# Fitting an antibody Fv to a LuxR-type helix-turn-helix protein

How does an antibody grip a small helical surface on which charged and nonpolar side chains lie close together? It must cover the nonpolar ones without leaving buried charges unpaired. The target posing this problem is an HTH luxR-type domain-containing protein from Actinomycetes, and its sequence may represent a single domain.

Target: MPGLTPRESEVLGLLAEGASNAGIAAALVISERTVDAHLRSVFTKLDLRPDGAGNRRVQAARIWLSTGR

Starting Fv: VH: EVQLVESGGGLVQPGGSLRLSCAASGFTFSNYSMNWVRQAPGKGLEWVANIFTNGTTTYYVDSVRGRFTISRDNAKNSLYLQMNSLRAEDTAVYYCARVYVNYDDDTGFAFDYWGQGTLVTVSS VL: DIQMTQSPSTLSASVGDRVTITCRASQSISDYLAWYQQKPRKAPKLLIYKASNLLSGVPSRFSGSGSGTEFTLTISSLQPDDFATYYCQQSDNWPLTFGGGTKVEIK

Predicted complex (target, then binder):
């Protein structure tokens, strides 16, 4: 469904497994700043707003898991 | 020294099966998403499949989905491609490829190391 | 799927020539484009990632530019080692797709 890049998909998959940003960074050997940038793009692409409609990380993880990824 | 060595190619009849292997060395295999890319004789490159570092998330080109299975064993530093229901159009050299990673930068999904390839020929 | 169209498909050039190869994407891929060089019976070799970043160890005569749908690979002064086939590859979305290739031949 969403037009996630392969790298964004990689990061979101780890987020959905419960990894922290630091954990994702360590697993992929990239900086946390790079992880943050990917997640901001993921949230935008999934139309997850910072307006308090819930935790965007939890919502993104639920979307990932619902697609069977 | 980073090395990727494919094996398991050969001649098979249509409808047959083959299992390709790729032995990795010289890097921490579990930190890298891995791919198979194929090239039919005299033709261009075609991406076939990807598997993420966790070994459970996979992506396939439509023409092989349901017939091919990519897998990895991080403890053995090995990548696999199980190919079932093979067709003449699957004839190609199959390359094992590693996704390039840079600590400070988004590198996309470019492939910095490739094996030498293993030839799969599907012919009656 | 994102189609990648390379032009020309074949290019004849002499040592010392400036060579430009183009790659067009069927939709915007931002800068998620890589360039590869491949010689006969050899695996491809990564030259450039993210449209313009030269991989360590690749000669500085190679450069890449572009974003969105139009990309170029330039060889500023063609050398004998540069006669090969060149491929672009997008990584903006699944499936990953390659261009059809550009064969650079000696004139």
């Amino acid at each position: 469904m969403p037009g996630l890049t392969p790298r964004e998909s990689e990061v979101l998959g780890l987020l959905a497994e419960g990894a922290s940003n630091a954990g994702i960074a360590a697993a992929l050997v990239i900086s946390e700043r790079t992880v943050d940038a990917h997640l901001r793009s993921v949230f935008t692409k999934l139309d997850l707003r910072p307006d308090g409609a819930g935790n965007r990380r939890v919502q993104a993880a639920r979307i990932w898991l619902s697609t069977g990824r | 020294e980073v090395q990727l060595v494919e094996s398991g190619g050969g001649l098979v009849q249509p409808g047959g099966s083959l299992r390709l292997s790729c032995a990795a060395s010289g890097f921490t295999f579990s930190n890298y998403s891995m791919n198979w890319v194929r090239q039919a004789p005299g033709k261009g490159l075609e991406w076939v499949a990807n598997i993420f570092t966790n070994g459970t998330t996979t992506y396939y080109v439509d023409s092989v989905r349901g017939r091919f299975t990519i897998s990895r064993d991080n403890a053995k530093n090995s990548l696999y491609l199980q190919m079932n229901s093979l067709r003449a159009e699957d004839t190609a050299v199959y390359y094992c490829a590693r996704v390039y990673v840079n600590y400070d930068d988004d590198t996309g999904f470019a492939f910095d190391y490739w094996g030498q390839g293993t030839l799969v020929t599907v012919s009656s | 799927d994102i189609q990648m169209t390379q032009s020309p498909s074949t290019l004849s050039a002499s040592v010392g020539d400036r060579v430009t190869i183009t790659c067009r994407a069927s939709q915007s891929i931002s800068d998620y484009l890589a360039w590869y060089q491949q010689k006969p019976r050899k695996a491809p070799k990564l030259l450039i990632y993210k449209a313009s970043n030269l991989l360590s160890g690749v000669p500085s005569r190679f450069s890449g530019s572009g974003s969105g749908t139009e990309f170029t690979l330039t060889i500023s002064s063609l050398q004998p080692d540069d006669f090969a086939t060149y491929y672009c590859q997008q990584s903006d979305n699944w499936p990953l797709t390659f261009g059809g290739g550009t064969k650079v031949e000696i004139k």

The structures and binding effects that follow come from computation, not measurement. Numbering is sequential along each chain, and antibody residues are marked VH or VL.

The site includes the target's Pro6, Arg7, Glu10, Glu17 and Trp64 in helices, and its Val29, Ile30, Ser31 and Arg69 in loops. Each variant is built on and compared with the reference, the best design so far, beginning with the starting Fv.

## Variant 1: VH Asn54Thr, Tyr103Phe and Phe109Tyr

Taken together, these substitutions are predicted to enhance binding. In CDR-H2, VH Thr54 gives up the asparagine's hydrogen bond to target Glu17 and only grazes that residue. In CDR-H3, VH Phe103 preserves the tyrosine's packing against target Val29, Ile30 and Ser31, along with a backbone-to-backbone hydrogen bond to Ser31.

VH Tyr109, in the same loop, still lies against target Pro6, Arg7 and Glu10, and adds a hydrogen bond to Glu10. A phenolic hydroxyl is a good donor for a carboxylate, but this variant cannot apportion the credit. All three substitutions enter the reference.

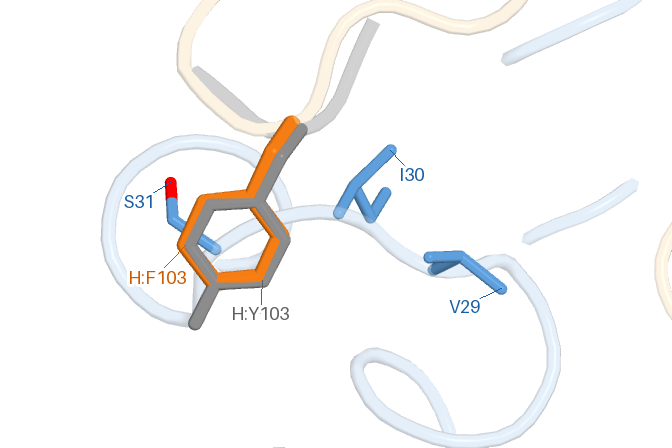
VH Tyr103Phe beside target Val29, Ile30 and Ser31, with the old side chain in gray, the new in orange and the target in blue. Here and below, any dashes link polar atoms that lie close in one sampled model; the description keeps to bonds found in a majority of the models.

## Variant 2: VH Thr57Asn

With this substitution, predicted binding goes down. Both side chains at this CDR-H2 position rest against target Trp64. Threonine's methyl group may suit the indole better than a polar amide does, although the contacts show no difference. The reference keeps threonine.

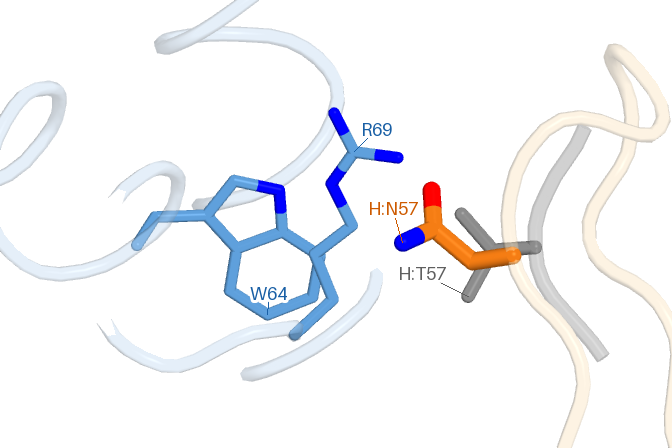
VH Thr57Asn with target Trp64 and Arg69.

## Variant 3: VH Asn31Val

This variant is classed as lowering predicted affinity. Valine in CDR-H1 might seem a natural partner for target Val29, but asparagine already packs there. The contacts leave the loss unexplained, and asparagine stays.

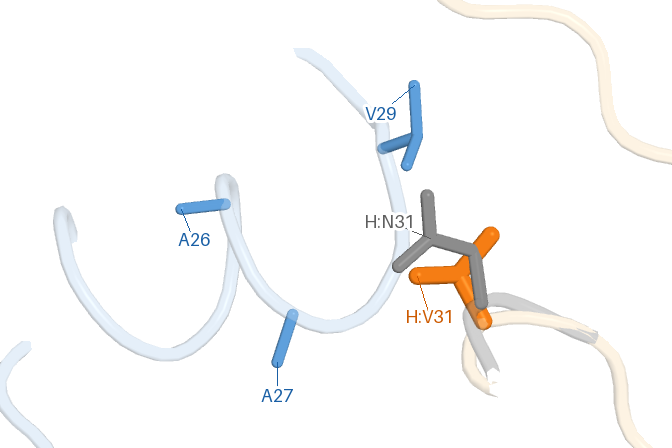
VH Asn31Val with target Ala26, Ala27 and Val29.

## Variant 4: VL Trp94Gly

The prediction here is sharply reduced binding. In the reference, this CDR-L3 tryptophan lies against target Pro6, and aromatic faces pair well with proline rings. With glycine, the complex cannot be modelled confidently. Loss of the ring and a more flexible loop are both plausible causes. The substitution is discarded.

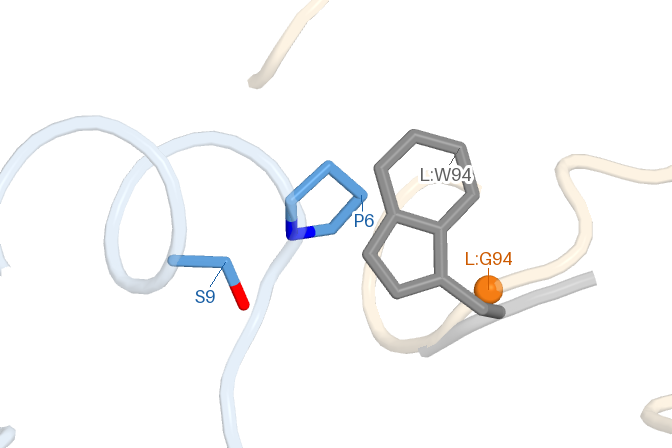
VL Trp94Gly with target Pro6 and Ser9.

## Variant 5: VL Ser91Leu

Expected binding falls steeply with this substitution. The CDR-L3 serine only brushes target Thr5 and Pro6, yet leucine leaves the Fv without a reliable placement. A branched, nonpolar side chain may disturb the loop or its neighbors. Serine is retained.

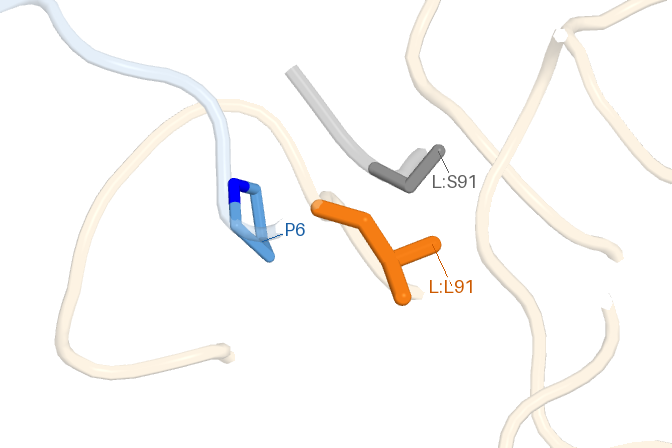
VL Ser91Leu with target Pro6.

## Variant 6: VH Phe103Tyr

This reversion is rated as roughly preserving predicted affinity. Either ring covers target Val29, Ile30 and Ser31, and the backbone bond to Ser31 persists. The hydroxyl seems to matter little, which suggests that the gain in variant 1 arose at VH 54, VH 109 or both. Phenylalanine remains in the reference.

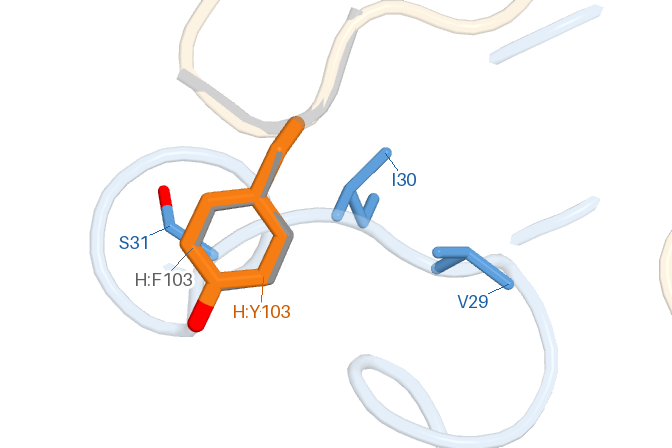
VH Phe103Tyr with target Val29, Ile30 and Ser31.

## Variant 7: VH Phe103Asp

Aspartate at this position is predicted to reduce binding greatly. The backbone bond to target Ser31 survives, but the packing against Val29, Ile30 and Ser31 disappears. A new contact between VH Val101 and target Val29 does not compensate. A short, charged side chain is probably poor cover for this largely nonpolar patch, and the reference stands.

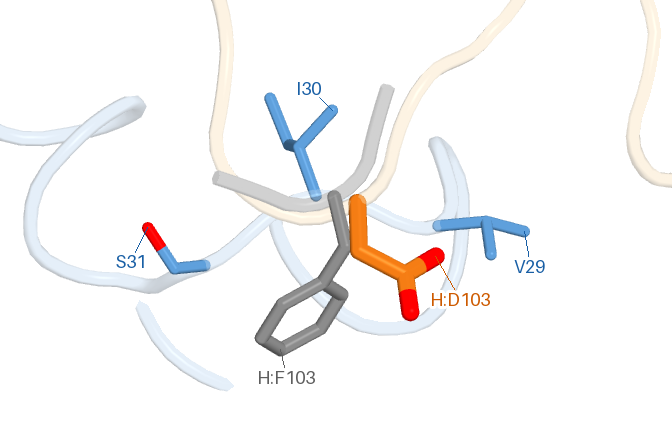
VH Phe103Asp with target Val29, Ile30 and Ser31.

## Variant 8: VL Trp94Phe

Here computed binding goes up. Phenylalanine packs against target Pro6 just as tryptophan does. The smaller ring may fit more comfortably while keeping the aromatic face that glycine lacks, though the contacts do not distinguish the two rings. This variant becomes the reference.

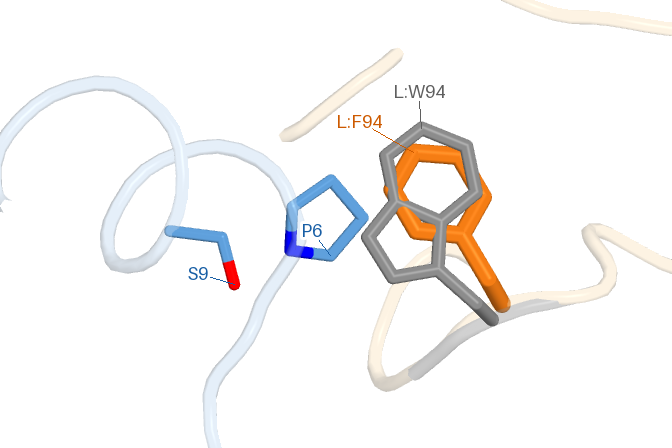
VL Trp94Phe with target Pro6 and Ser9.

## Variant 9: VH Val99Ser, VH Phe103Asp and VL Asn93Arg

This combination is classed as strongly lowering predicted affinity. In the reference, VH Val99 in CDR-H3 grazes target Arg7, VL Asn93 in CDR-L3 grazes target Leu4 and Pro6, and VH Phe103 covers the target's Val29 loop. The variant yields no dependable structure of the complex. VH Phe103Asp is damaging alone and could suffice to explain this, so the other two cannot be judged. None is carried forward.

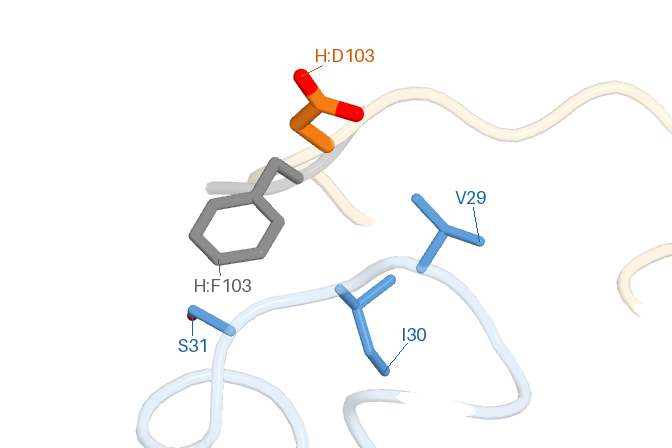
VH Phe103Asp, one of this variant's substitutions, with target Val29, Ile30 and Ser31.

## Variant 10: VH Tyr109Arg

The predicted effect is a large reduction in binding. Tyrosine packs against target Pro6 and Arg7 and hydrogen-bonds to Glu10. Arginine could in principle pair with Glu10, but no trustworthy binding geometry emerges. It removes the ring and would bring positive charge near target Arg7, either of which may be costly. Tyrosine stays.

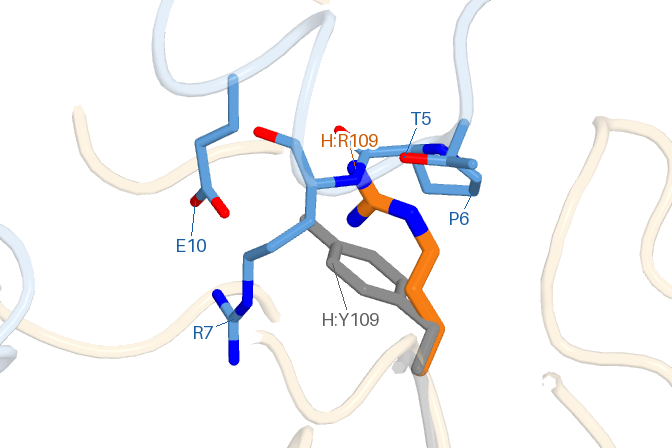
VH Tyr109Arg, laid onto the reference's pose, with target Thr5, Pro6, Arg7 and Glu10.

## Variant 11: VL Ser91Asn

Predicted binding stays about level. Asparagine keeps a faint contact with target Pro6 and loses the one with Thr5. Because it is tolerated and the similarly sized leucine is not, polarity or shape probably matters more here than size alone. The reference keeps serine.

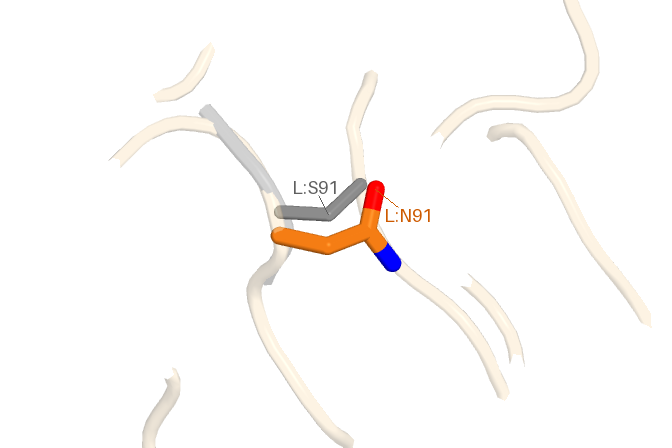
VL Ser91Asn, with no target residue close enough to be drawn.

## Variant 12: VH Phe103Glu

This variant is rated as lowering predicted affinity. Glutamate retains the backbone bonds to target Ser31, adds a hydrogen bond involving the backbone with target Thr34, and still packs against Ile30. Packing against Val29 and Ser31 is lost. Its longer chain may supply some of the cover that aspartate cannot, consistent with the milder penalty. Phenylalanine is retained.

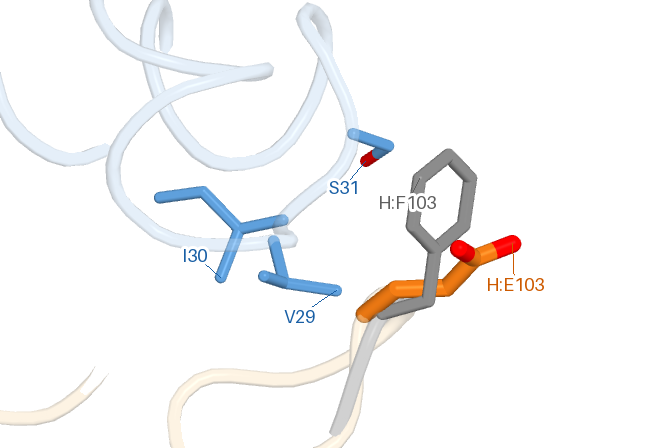
VH Phe103Glu with target Val29, Ile30 and Ser31.

## Variant 13: VH Thr54Arg, VL Asp92Ala and VL Phe94Asn

These substitutions are together predicted to weaken binding markedly. VH Arg54 turns glancing contacts into packing against target Leu14 and a salt bridge with Glu17, while VH Thr53 gains hydrogen bonds to target Glu10. In CDR-L3, VL Ala92 skims target Leu4, Thr5 and Pro6 as aspartate does, but VL Asn94 scarcely reaches Pro6.

Elsewhere, VH Tyr59 loses its packing against target Arg69, and VH Tyr100 and Tyr109 lose their hydrogen bonds to target Arg7 and Glu10, respectively. Removing the ring at VL 94 is a plausible cause, but it is not isolated. A new salt bridge is evidently no guarantee of a better interface, and all three substitutions are dropped.

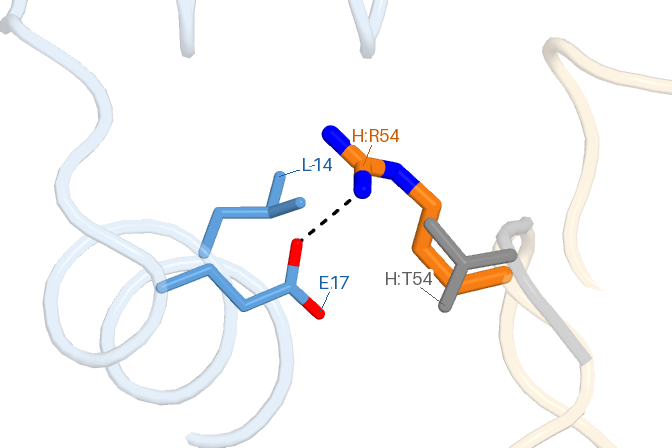
VH Thr54Arg with target Leu14 and Glu17.

## Variant 14: VH Asn31Val

On the present reference, this substitution again sends predicted binding down. Valine now packs against target Ala27 as well as Val29, so the contacts still offer no explanation. Asparagine may help through solvation or loop conformation, and it is kept.

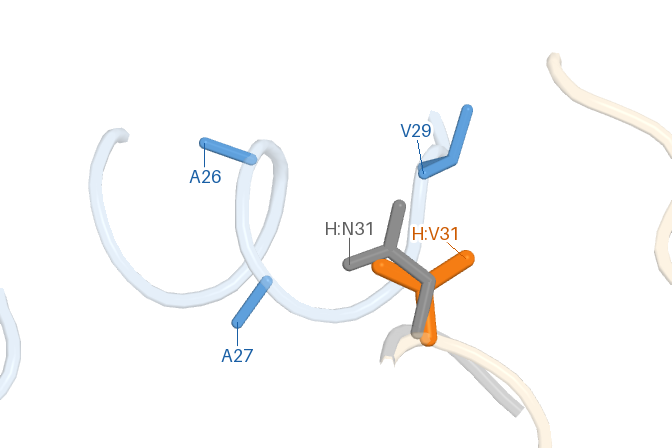
VH Asn31Val with target Ala26, Ala27 and Val29.

## Variant 15: VH Asp106Pro, VH Tyr109Arg and VL Phe94Val

This set is classed as greatly lowering predicted affinity. It replaces a CDR-H3 aspartate that packs against target His38, together with both rings that lie against target Pro6, and the resulting complex is too uncertain to interpret. VH Tyr109Arg has a similar effect alone, so the costs of proline and valine remain unknown. The reference is unchanged.

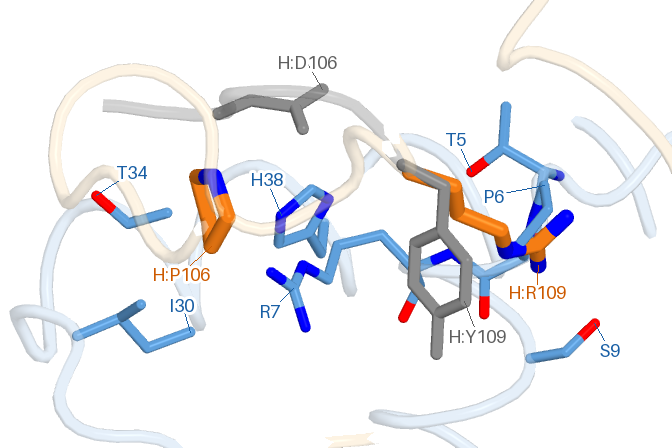
VH Tyr109Arg and Asp106Pro, laid onto the reference's pose, with target residues including Pro6, Arg7 and His38.

## Variant 16: VL Asn93Arg

On its own, this substitution is predicted to enhance binding. Like asparagine, arginine only brushes target Leu4 and Pro6. The differences appear elsewhere: the VH Thr58 backbone gains a hydrogen bond to target Arg69, while framework VH Arg65 comes close to that same positive charge. The benefit may be indirect, since local contacts do not account for it. Any such benefit is masked in variant 9 by the accompanying substitutions. This variant becomes the reference.

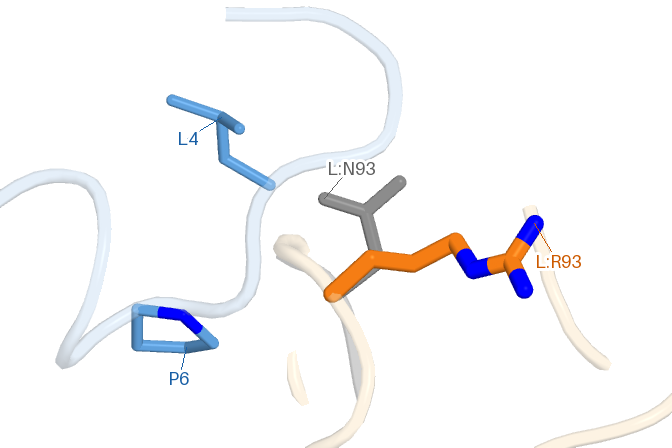
VL Asn93Arg with target Leu4 and Pro6.

## The resulting design

Variant 16 is the best design overall, with a confidently modelled interface and far better predicted binding than the starting Fv. It carries VH Asn54Thr, Tyr103Phe and Phe109Tyr, together with VL Asn93Arg and Trp94Phe.

Final Fv: VH: EVQLVESGGGLVQPGGSLRLSCAASGFTFSNYSMNWVRQAPGKGLEWVANIFTTGTTTYYVDSVRGRFTISRDNAKNSLYLQMNSLRAEDTAVYYCARVYVNFDDDTGYAFDYWGQGTLVTVSS VL: DIQMTQSPSTLSASVGDRVTITCRASQSISDYLAWYQQKPRKAPKLLIYKASNLLSGVPSRFSGSGSGTEFTLTISSLQPDDFATYYCQQSDRFPLTFGGGTKVEIK

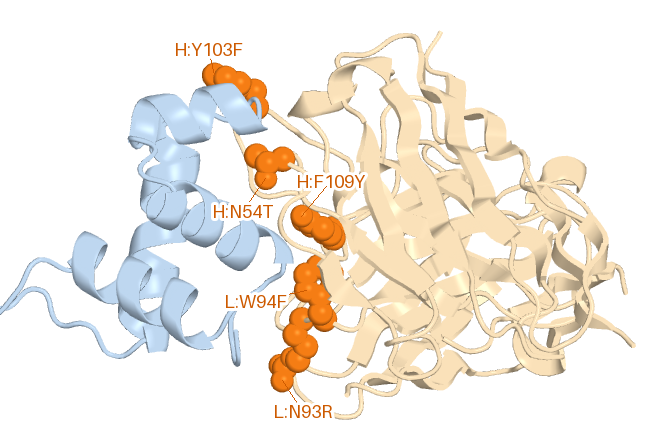
The final complex, with the target in pale blue, the Fv in pale orange and side chains that differ from the start as orange spheres.

## What this target asks of a binder

The predictions favor aromatic side chains at three positions. Phenylalanine or tyrosine at VH 103 covers the target's Val29 to Ser31 loop and pairs with its backbone. Tyrosine at VH 109 packs against target Pro6 and Arg7 while hydrogen-bonding to Glu10. At VL 94, phenylalanine is preferred to tryptophan against target Pro6.

Around these rings, the models favor asparagine over valine at VH 31, threonine over asparagine at VH 57, serine or asparagine at VL 91, and arginine at VL 93. VH Ser33 and Thr56 supply hydrogen bonds to target Glu10 and Glu17, and VH Phe52 and Tyr59 add packing, although none of these four is varied.

The predictions argue against acidic residues at VH 103, arginine at VH 109, glycine at VL 94 and leucine at VL 91. In these variants, no added polar contact makes up for the loss of an aromatic ring from the target's nonpolar surface.